The target is an Rrf2 family transcriptional regulator from Omnitrophica bacterium.

Target sequence: MINKSSLLAIKALTELAQLPPGECEGAGSIAQKINAPANYLGKILQSLASRGLIISQKGKGGGFRLERSPKKIRLFDIVAAIEDTGKWSKCFLGRKQCLDSSPCHVHDQWKHVKETNIKFLEGINLYDLGK

Starting nanobody, numbered sequentially along the chain: QVQLVESGGGLVQAGGSLRLSCAASGSIDDIYGMGWYRQAPGKQRELVAVITLLGRPYYADSVEGRSTISSDNAKNTVYLQLSSLKPEDTAVYYCNAYVAESYRGRKEENYWGQGTQVTVSS

Backbone model:
Amino acid sequence: MINKSSLLAIKALTELAQLPPGECEGAGSIAQKINAPANYLGKILQSLASRGLIISQKGKGGGFRLERSPKKIRLFDIVAAIEDTGKWSKCFLGRKQCLDSSPCHVHDQWKHVKETNIKFLEGINLYDLGK
Amino acid sequence: QVQLVESGGGLVQAGGSLRLSCAASGSIDDIYGMGWYRQAPGKQRELVAVITLLGRPYYADSVEGRSTISSDNAKNTVYLQLSSLKPEDTAVYYCNAYVAESYRGRKEENYWGQGTQVTVSS
């Protein structure tokens, strides 16, 4: 359901949640810990920072840290920072929109699957995941 | 606002042990981590130990092997067990809670208890 970049983003934030308060970790160190290519992870970290989920800090002792408590970061927030969740309104058959007034054959079943996935992502925070 | 209440300090003989407790209350869902610092007379406040929300401990070199930090998340309480105490461990010990919140703009704040005196006699 979620793409590989979203999974890496979740893994990266889980590593940041282990840091002592106020401390940062560099992109290279994070990449090594989660077995990700450093340049690829760097782009993911930029997206997370632009959405206000992490803070970048320059200089000695710099790197990244969570912007707020792990209890305040839902999995949905992470996924939404990385991929277009608007695609989850799309028809199973690839139409741009599947309207309730003009449904495809599997519209109701697919709508249920999408809603279940969204509810899962909204119901789990980073603290829940990492404890 | 987070309030911190420390207990467990006192006078102890060198080689002895103490257990410090810190209970947090108030807006505790914004807590990022909790820990213990100490300040001896004429010295800067220094880290002793910190524990993350996920239970990962970190220790200053000066107390590694002689201290254990732990948490009881159900009680919002953090404990510091100090053992093999030395006269140089004499200090006021402060509980700390690190809070980061984005509600009213990004703010990082440290909340401190009033401190509890630990005195190690030779």

All structures and binding outcomes here are computed predictions, not measurements.

## Candidate 1: D30Q+S102R

The predicted change in binding for D30Q+S102R is a large decrease from the baseline, the best design so far, which remains the starting nanobody. In that design, CDR1 residue D30 forms a salt bridge with target K72, and CDR3 residue S102 grazes target E67 and R68. The variant cannot be placed reliably. Losing an acid near K72 or adding a positive charge near R68 could each be responsible.

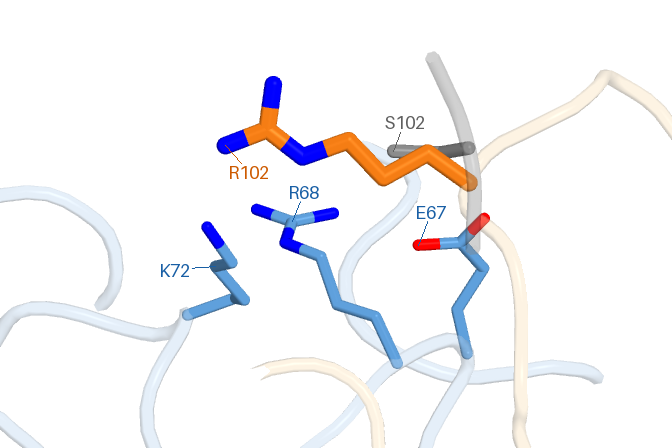
S102R is shown with target E67, R68 and K72, with the old side chain gray, the new one orange and target residues blue. Throughout, dashed lines are the polar contacts of just the one model drawn; the text goes by what most predictions agree on, which may be fewer bonds.

## Candidate 2: G105R

The G105R variant is predicted to bind far less tightly than the baseline and is dropped. G105, in CDR3, has no consistent contact with the target, and the variant's position is uncertain, so contacts do not explain the result. The loop may need glycine's small size or backbone freedom here.

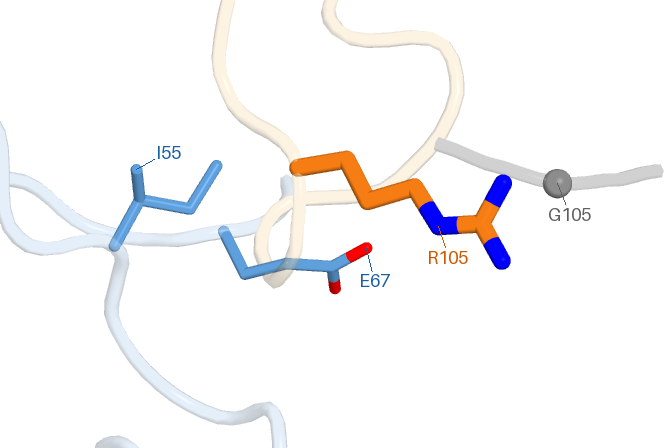
G105R is shown near target I55 and E67, with the variant overlaid on the earlier design's pose.

## Candidate 3: D30Q+E108Y

The modelled interface for D30Q+E108Y is far worse than that of the baseline, which stays in place. The substitutions remove two salt bridges, one from binder D30 to target K72 and one from CDR3 residue E108 to target R65. No dependable pose emerges. Neutral side chains probably replace these charge pairs poorly, though the two effects cannot be separated.

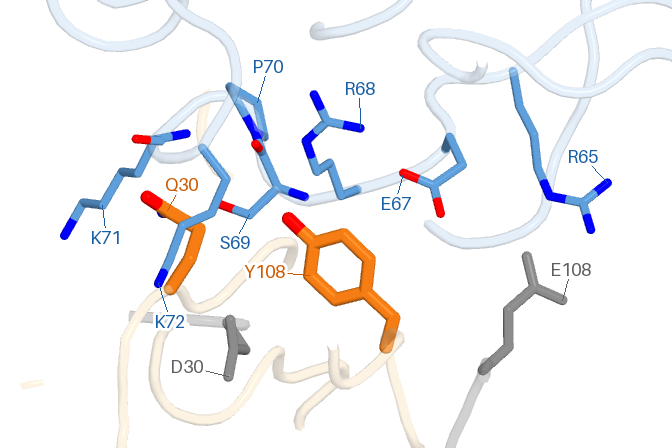
D30Q+E108Y is overlaid on the earlier design's pose, with target residues including R65 and K72.

## Candidate 4: Y58I

With Y58I, the binder's predicted hold on the target loosens sharply, and the substitution is discarded. Y58, in CDR2, hydrogen bonds to the backbone of target Q18 and rests against target P20. Isoleucine has neither a hydroxyl for that bond nor a flat ring to lay against proline, which may be why the variant finds no convincing placement.

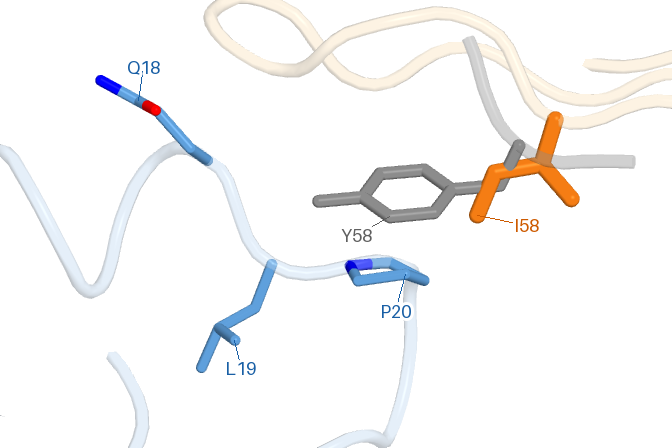
Y58I is shown with target Q18, L19 and P20.

## Candidate 5: L53I+L54V

Predicted binding increases with L53I+L54V, and this candidate becomes the baseline. Both CDR2 positions keep their partners: target K71 and Y127 for position 53, and the target's helical residues A17, Q18, Y127 and G130 for position 54. Each also gains contact with target P70, while binder S102 picks up a hydrogen bond to target E67. Beta-branched side chains may fit this largely nonpolar patch more snugly than leucine, but neither substitution can be credited alone.

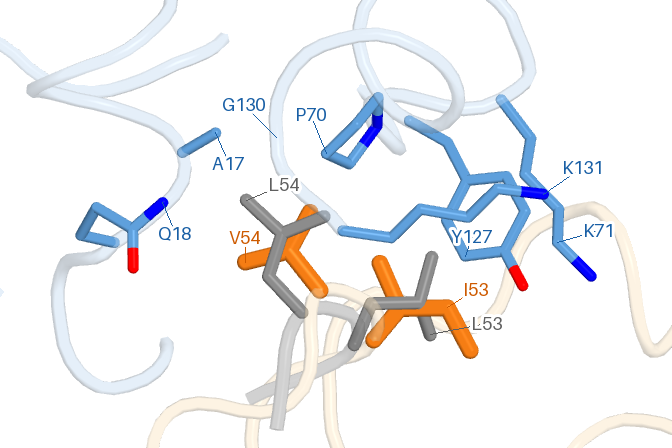
L53I+L54V is shown with target residues including A17, Q18, P70, K71 and Y127.

## Candidate 6: E108F

The E108F complex is predicted to be less tight than the baseline, so binder E108 stays. Phenylalanine trades the salt bridge with target R65 for packing against target P21 and G22. Binder Y32 also loses contact with target L66, and binder S102 loses its bond to target E67. The new nonpolar contact apparently does not repay the lost charge pair.

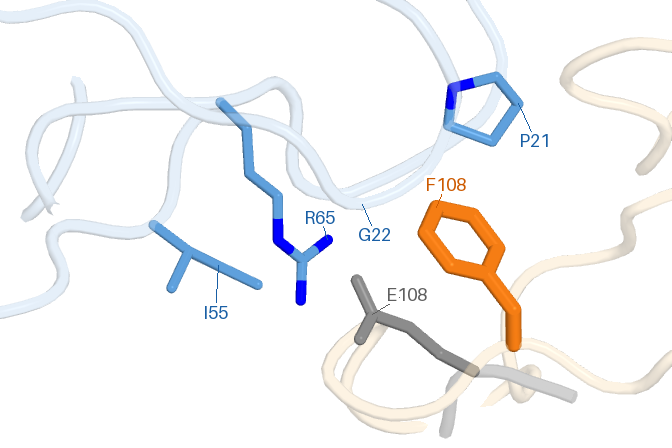
E108F is shown with target P21, G22, I55 and R65.

## Candidate 7: E108R

The computed interface for E108R is much worse than the baseline's, and the substitution is not kept. It replaces the binder's acidic partner for target R65 with another positive charge. Repulsion is a plausible cause, although the variant yields no trustworthy structure in which to check it.

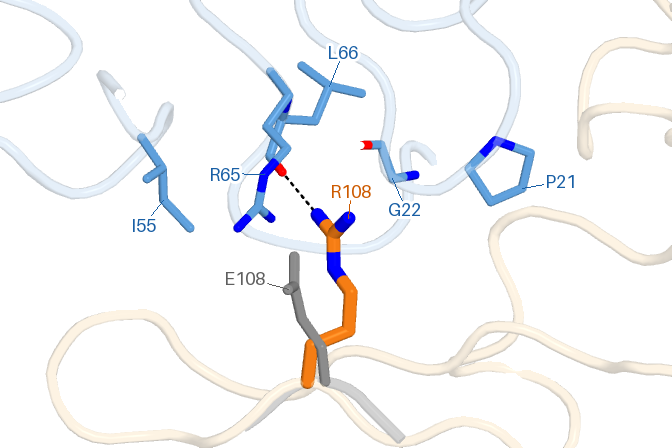
E108R is shown with target P21, G22, I55, R65 and L66.

## Candidate 8: V54S

With V54S, the binder's hold is expected to loosen greatly, so valine remains. Binder V54 nestles among target A17, Q18, P70, Y127 and G130, whereas the serine variant has no well-defined binding position. Leucine and valine both pack here, suggesting that serine is too small and polar to cover the patch.

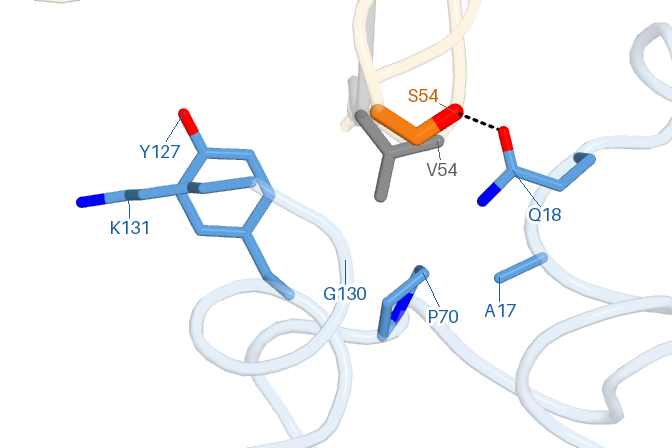
V54S is shown with target residues including A17, Q18, P70, Y127 and G130.

## Candidate 9: R56K+S102G

The computed effect of R56K+S102G is an increase in binding, and both substitutions carry forward. In CDR2, K56 lies against target Q18, which arginine only brushed. In CDR3, G102 gives up serine's hydrogen bond to target E67.

Other contacts shift too. Binder Y32 leaves target L66 and R68 and hydrogen bonds to the backbone of target A17 and L19. Binder A100 gains contact with target R68, while binder R106 loses its salt bridge to target E67. The benefit may come from this resettling, but either substitution could drive it.

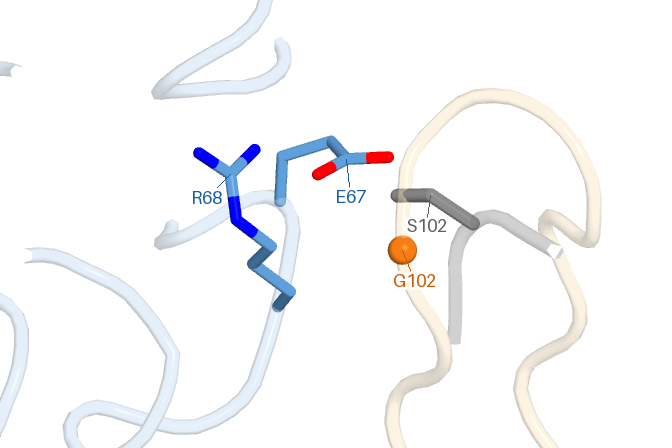
S102G is shown with target E67 and R68.

## Candidate 10: D30S

The D30S variant is modelled as binding less tightly than the baseline and is set aside. Serine still reaches target K72, but with a hydrogen bond in place of a salt bridge. Binder D29 also loses its salt bridge to target K71, and binder Y32 exchanges its bonds to target A17 and L19 for contact with target L66. Together with the two candidates containing D30Q, this suggests that a negative charge here helps seat CDR1.

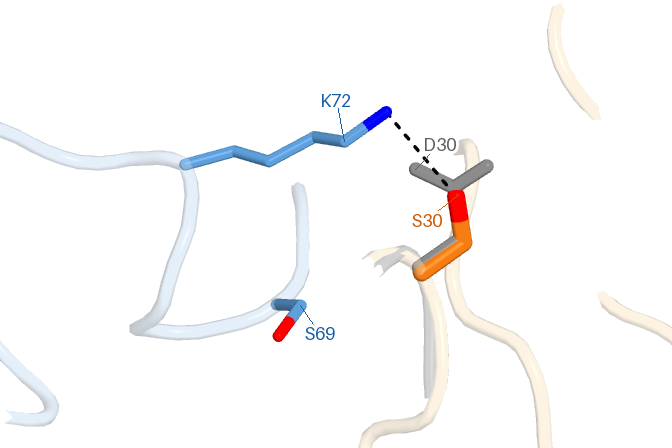
D30S is shown with target S69 and K72.

## Candidate 11: E108R

The predicted interface for E108R, now made on the updated baseline, is again far worse, and glutamate is retained. This time the variant can be placed, with binder R108 lying against target R65, positive beside positive. Binder Y32 loses its bonds to target A17 and L19, and binder R106 comes away from target E67. The arrangement supports charge repulsion as an explanation.

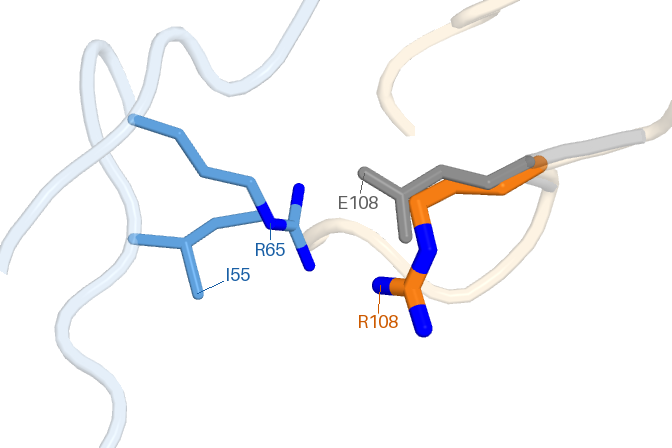
E108R is shown with target I55 and R65.

## Candidate 12: D29E+Y103D

With D29E+Y103D, the modelled hold loosens, and the baseline stands. In CDR1, D29 has a salt bridge to target K71 and a backbone hydrogen bond to target S69, whereas the longer E29 simply leans on target K72. In CDR3, the backbone of Y103 bonds to target E67, which D103 hardly reaches. Binder Y32 also loses its bonds to target L16, A17 and L19. Extra length at position 29, an acid near target E67, or both may be at fault.

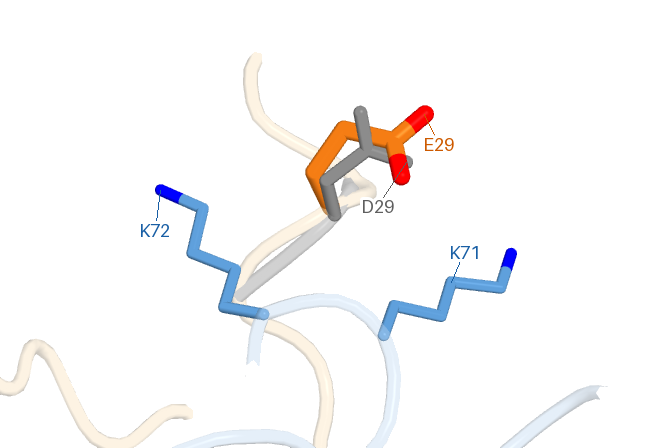
D29E is shown with target K71 and K72.

## Candidate 13: A100L

The predicted change in binding for A100L is an increase, making this the new baseline. Like alanine, leucine at this CDR3 position sits against target R68 and shares a backbone-to-backbone hydrogen bond with target S69. The unchanged contacts do not account for the gain, though leucine may cover more of the nonpolar stem of R68.

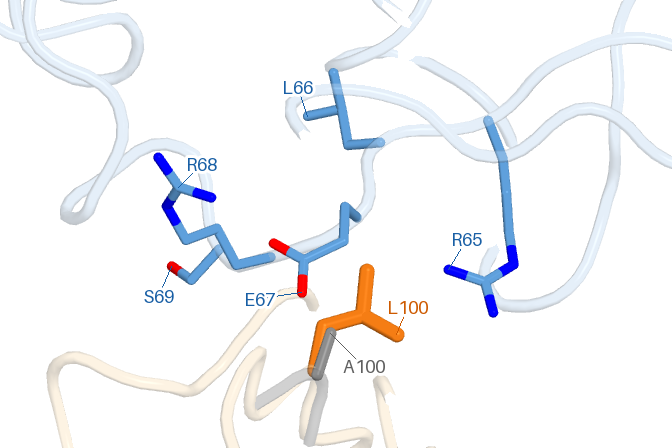
A100L is shown with target R65 through S69.

## Candidate 14: R104G

The R104G variant is predicted to bind about as tightly as the baseline and is not adopted. R104, in CDR3, makes no lasting contact with the target, while glycine adds a hydrogen bond from its backbone to target E67. The arginine side chain seems dispensable, and the new bond brings no evident net benefit.

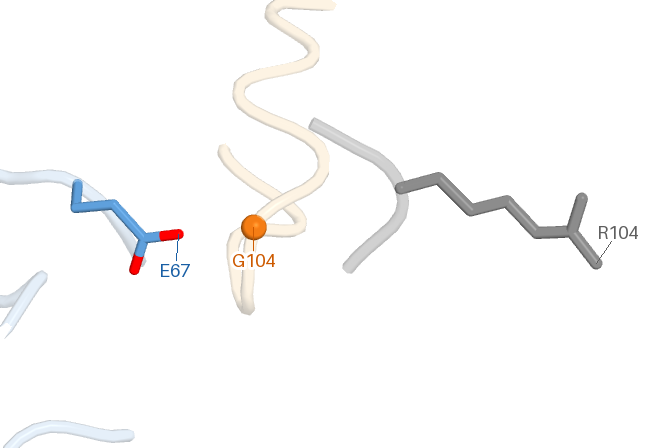
R104G is shown with target E67, with the earlier binder overlaid on the new pose.

## Candidate 15: Y58N

The modelled interface for Y58N is worse than the baseline's, so binder Y58 stays. Asparagine still touches target P20 but loses the hydrogen bond to the backbone of target Q18 and the contact with target L19. Binder L100 gains contact with target E67 without making up the difference. As with Y58I, the replacement probably lacks tyrosine's combination of reach, ring surface and hydroxyl.

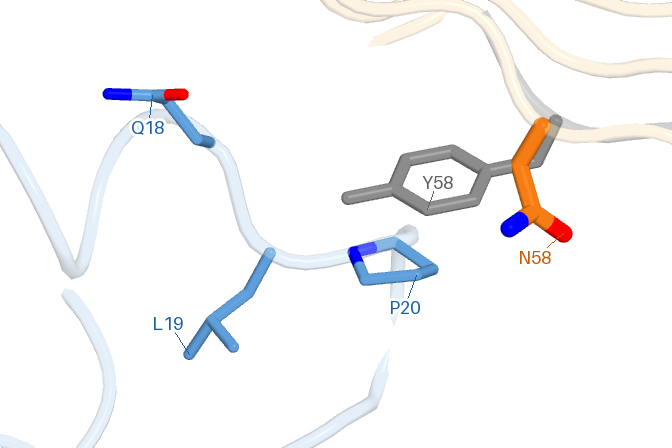
Y58N is shown with target Q18, L19 and P20.

## Candidate 16: Y98M+E108W

With Y98M+E108W, the predicted hold becomes far looser, and neither substitution is kept. In CDR3, M98 retains tyrosine's contact with target P21 but not with G22. Binder W108 lies against target P21, G22 and R65 but cannot form the salt bridge. Binder Y32 loses its bonds to target L16 and A17 and contacts target L66 and R68 instead. The result fits the other substitutions at position 108, although Y98M may contribute.

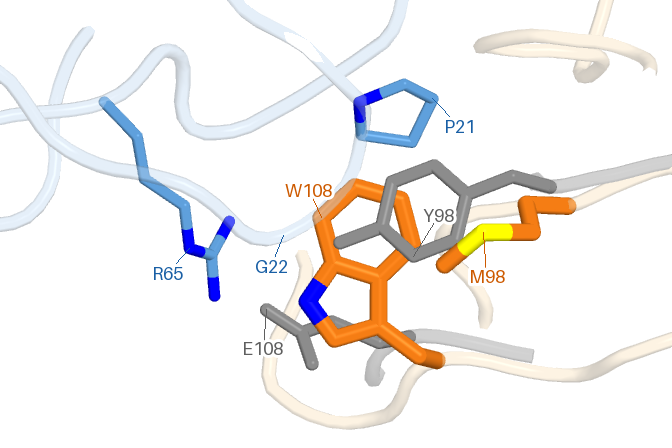
Y98M+E108W is shown with target P21, G22 and R65.

## Final design

The best design overall is candidate 13, which carries L53I+L54V+R56K+A100L+S102G. It is predicted to bind far better than the starting nanobody, and its interface is modelled with confidence.

Final sequence: QVQLVESGGGLVQAGGSLRLSCAASGSIDDIYGMGWYRQAPGKQRELVAVITIVGKPYYADSVEGRSTISSDNAKNTVYLQLSSLKPEDTAVYYCNAYVLEGYRGRKEENYWGQGTQVTVSS

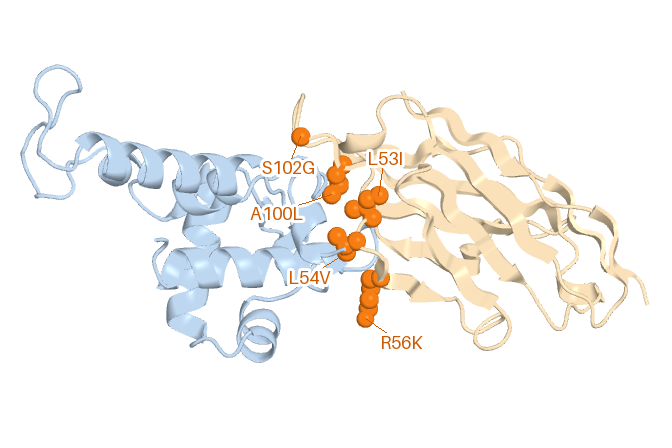
The whole final complex is shown with the target pale blue, the binder pale orange and the side chains that differ from the start as orange spheres.

## What the target wants from a binder

The predictions favor acidic side chains facing the target's basic ones: binder D29, D30 and E108 pair with target K71, K72 and R65, respectively. The evidence is strongest at position 108, where every candidate with an aromatic or positive replacement fares worse.

They also favor nonpolar side chains at binder positions 53 and 54, with isoleucine and valine doing best against the patch around target P70 and Y127. Leucine is preferred to alanine at binder position 100, beside target R68, and tyrosine is preferred at 58, along target Q18 to P20. Binder K56 and G102 are supported only as a pair. Binder Y32 is never substituted, but several weaker candidates lose some of its bonds to the backbone of target L16, A17 and L19, so these look worth preserving.

The predictions argue against neutralizing or reversing the interface acids, placing a small polar residue at binder position 54, shortening Y58, or replacing G105 with arginine.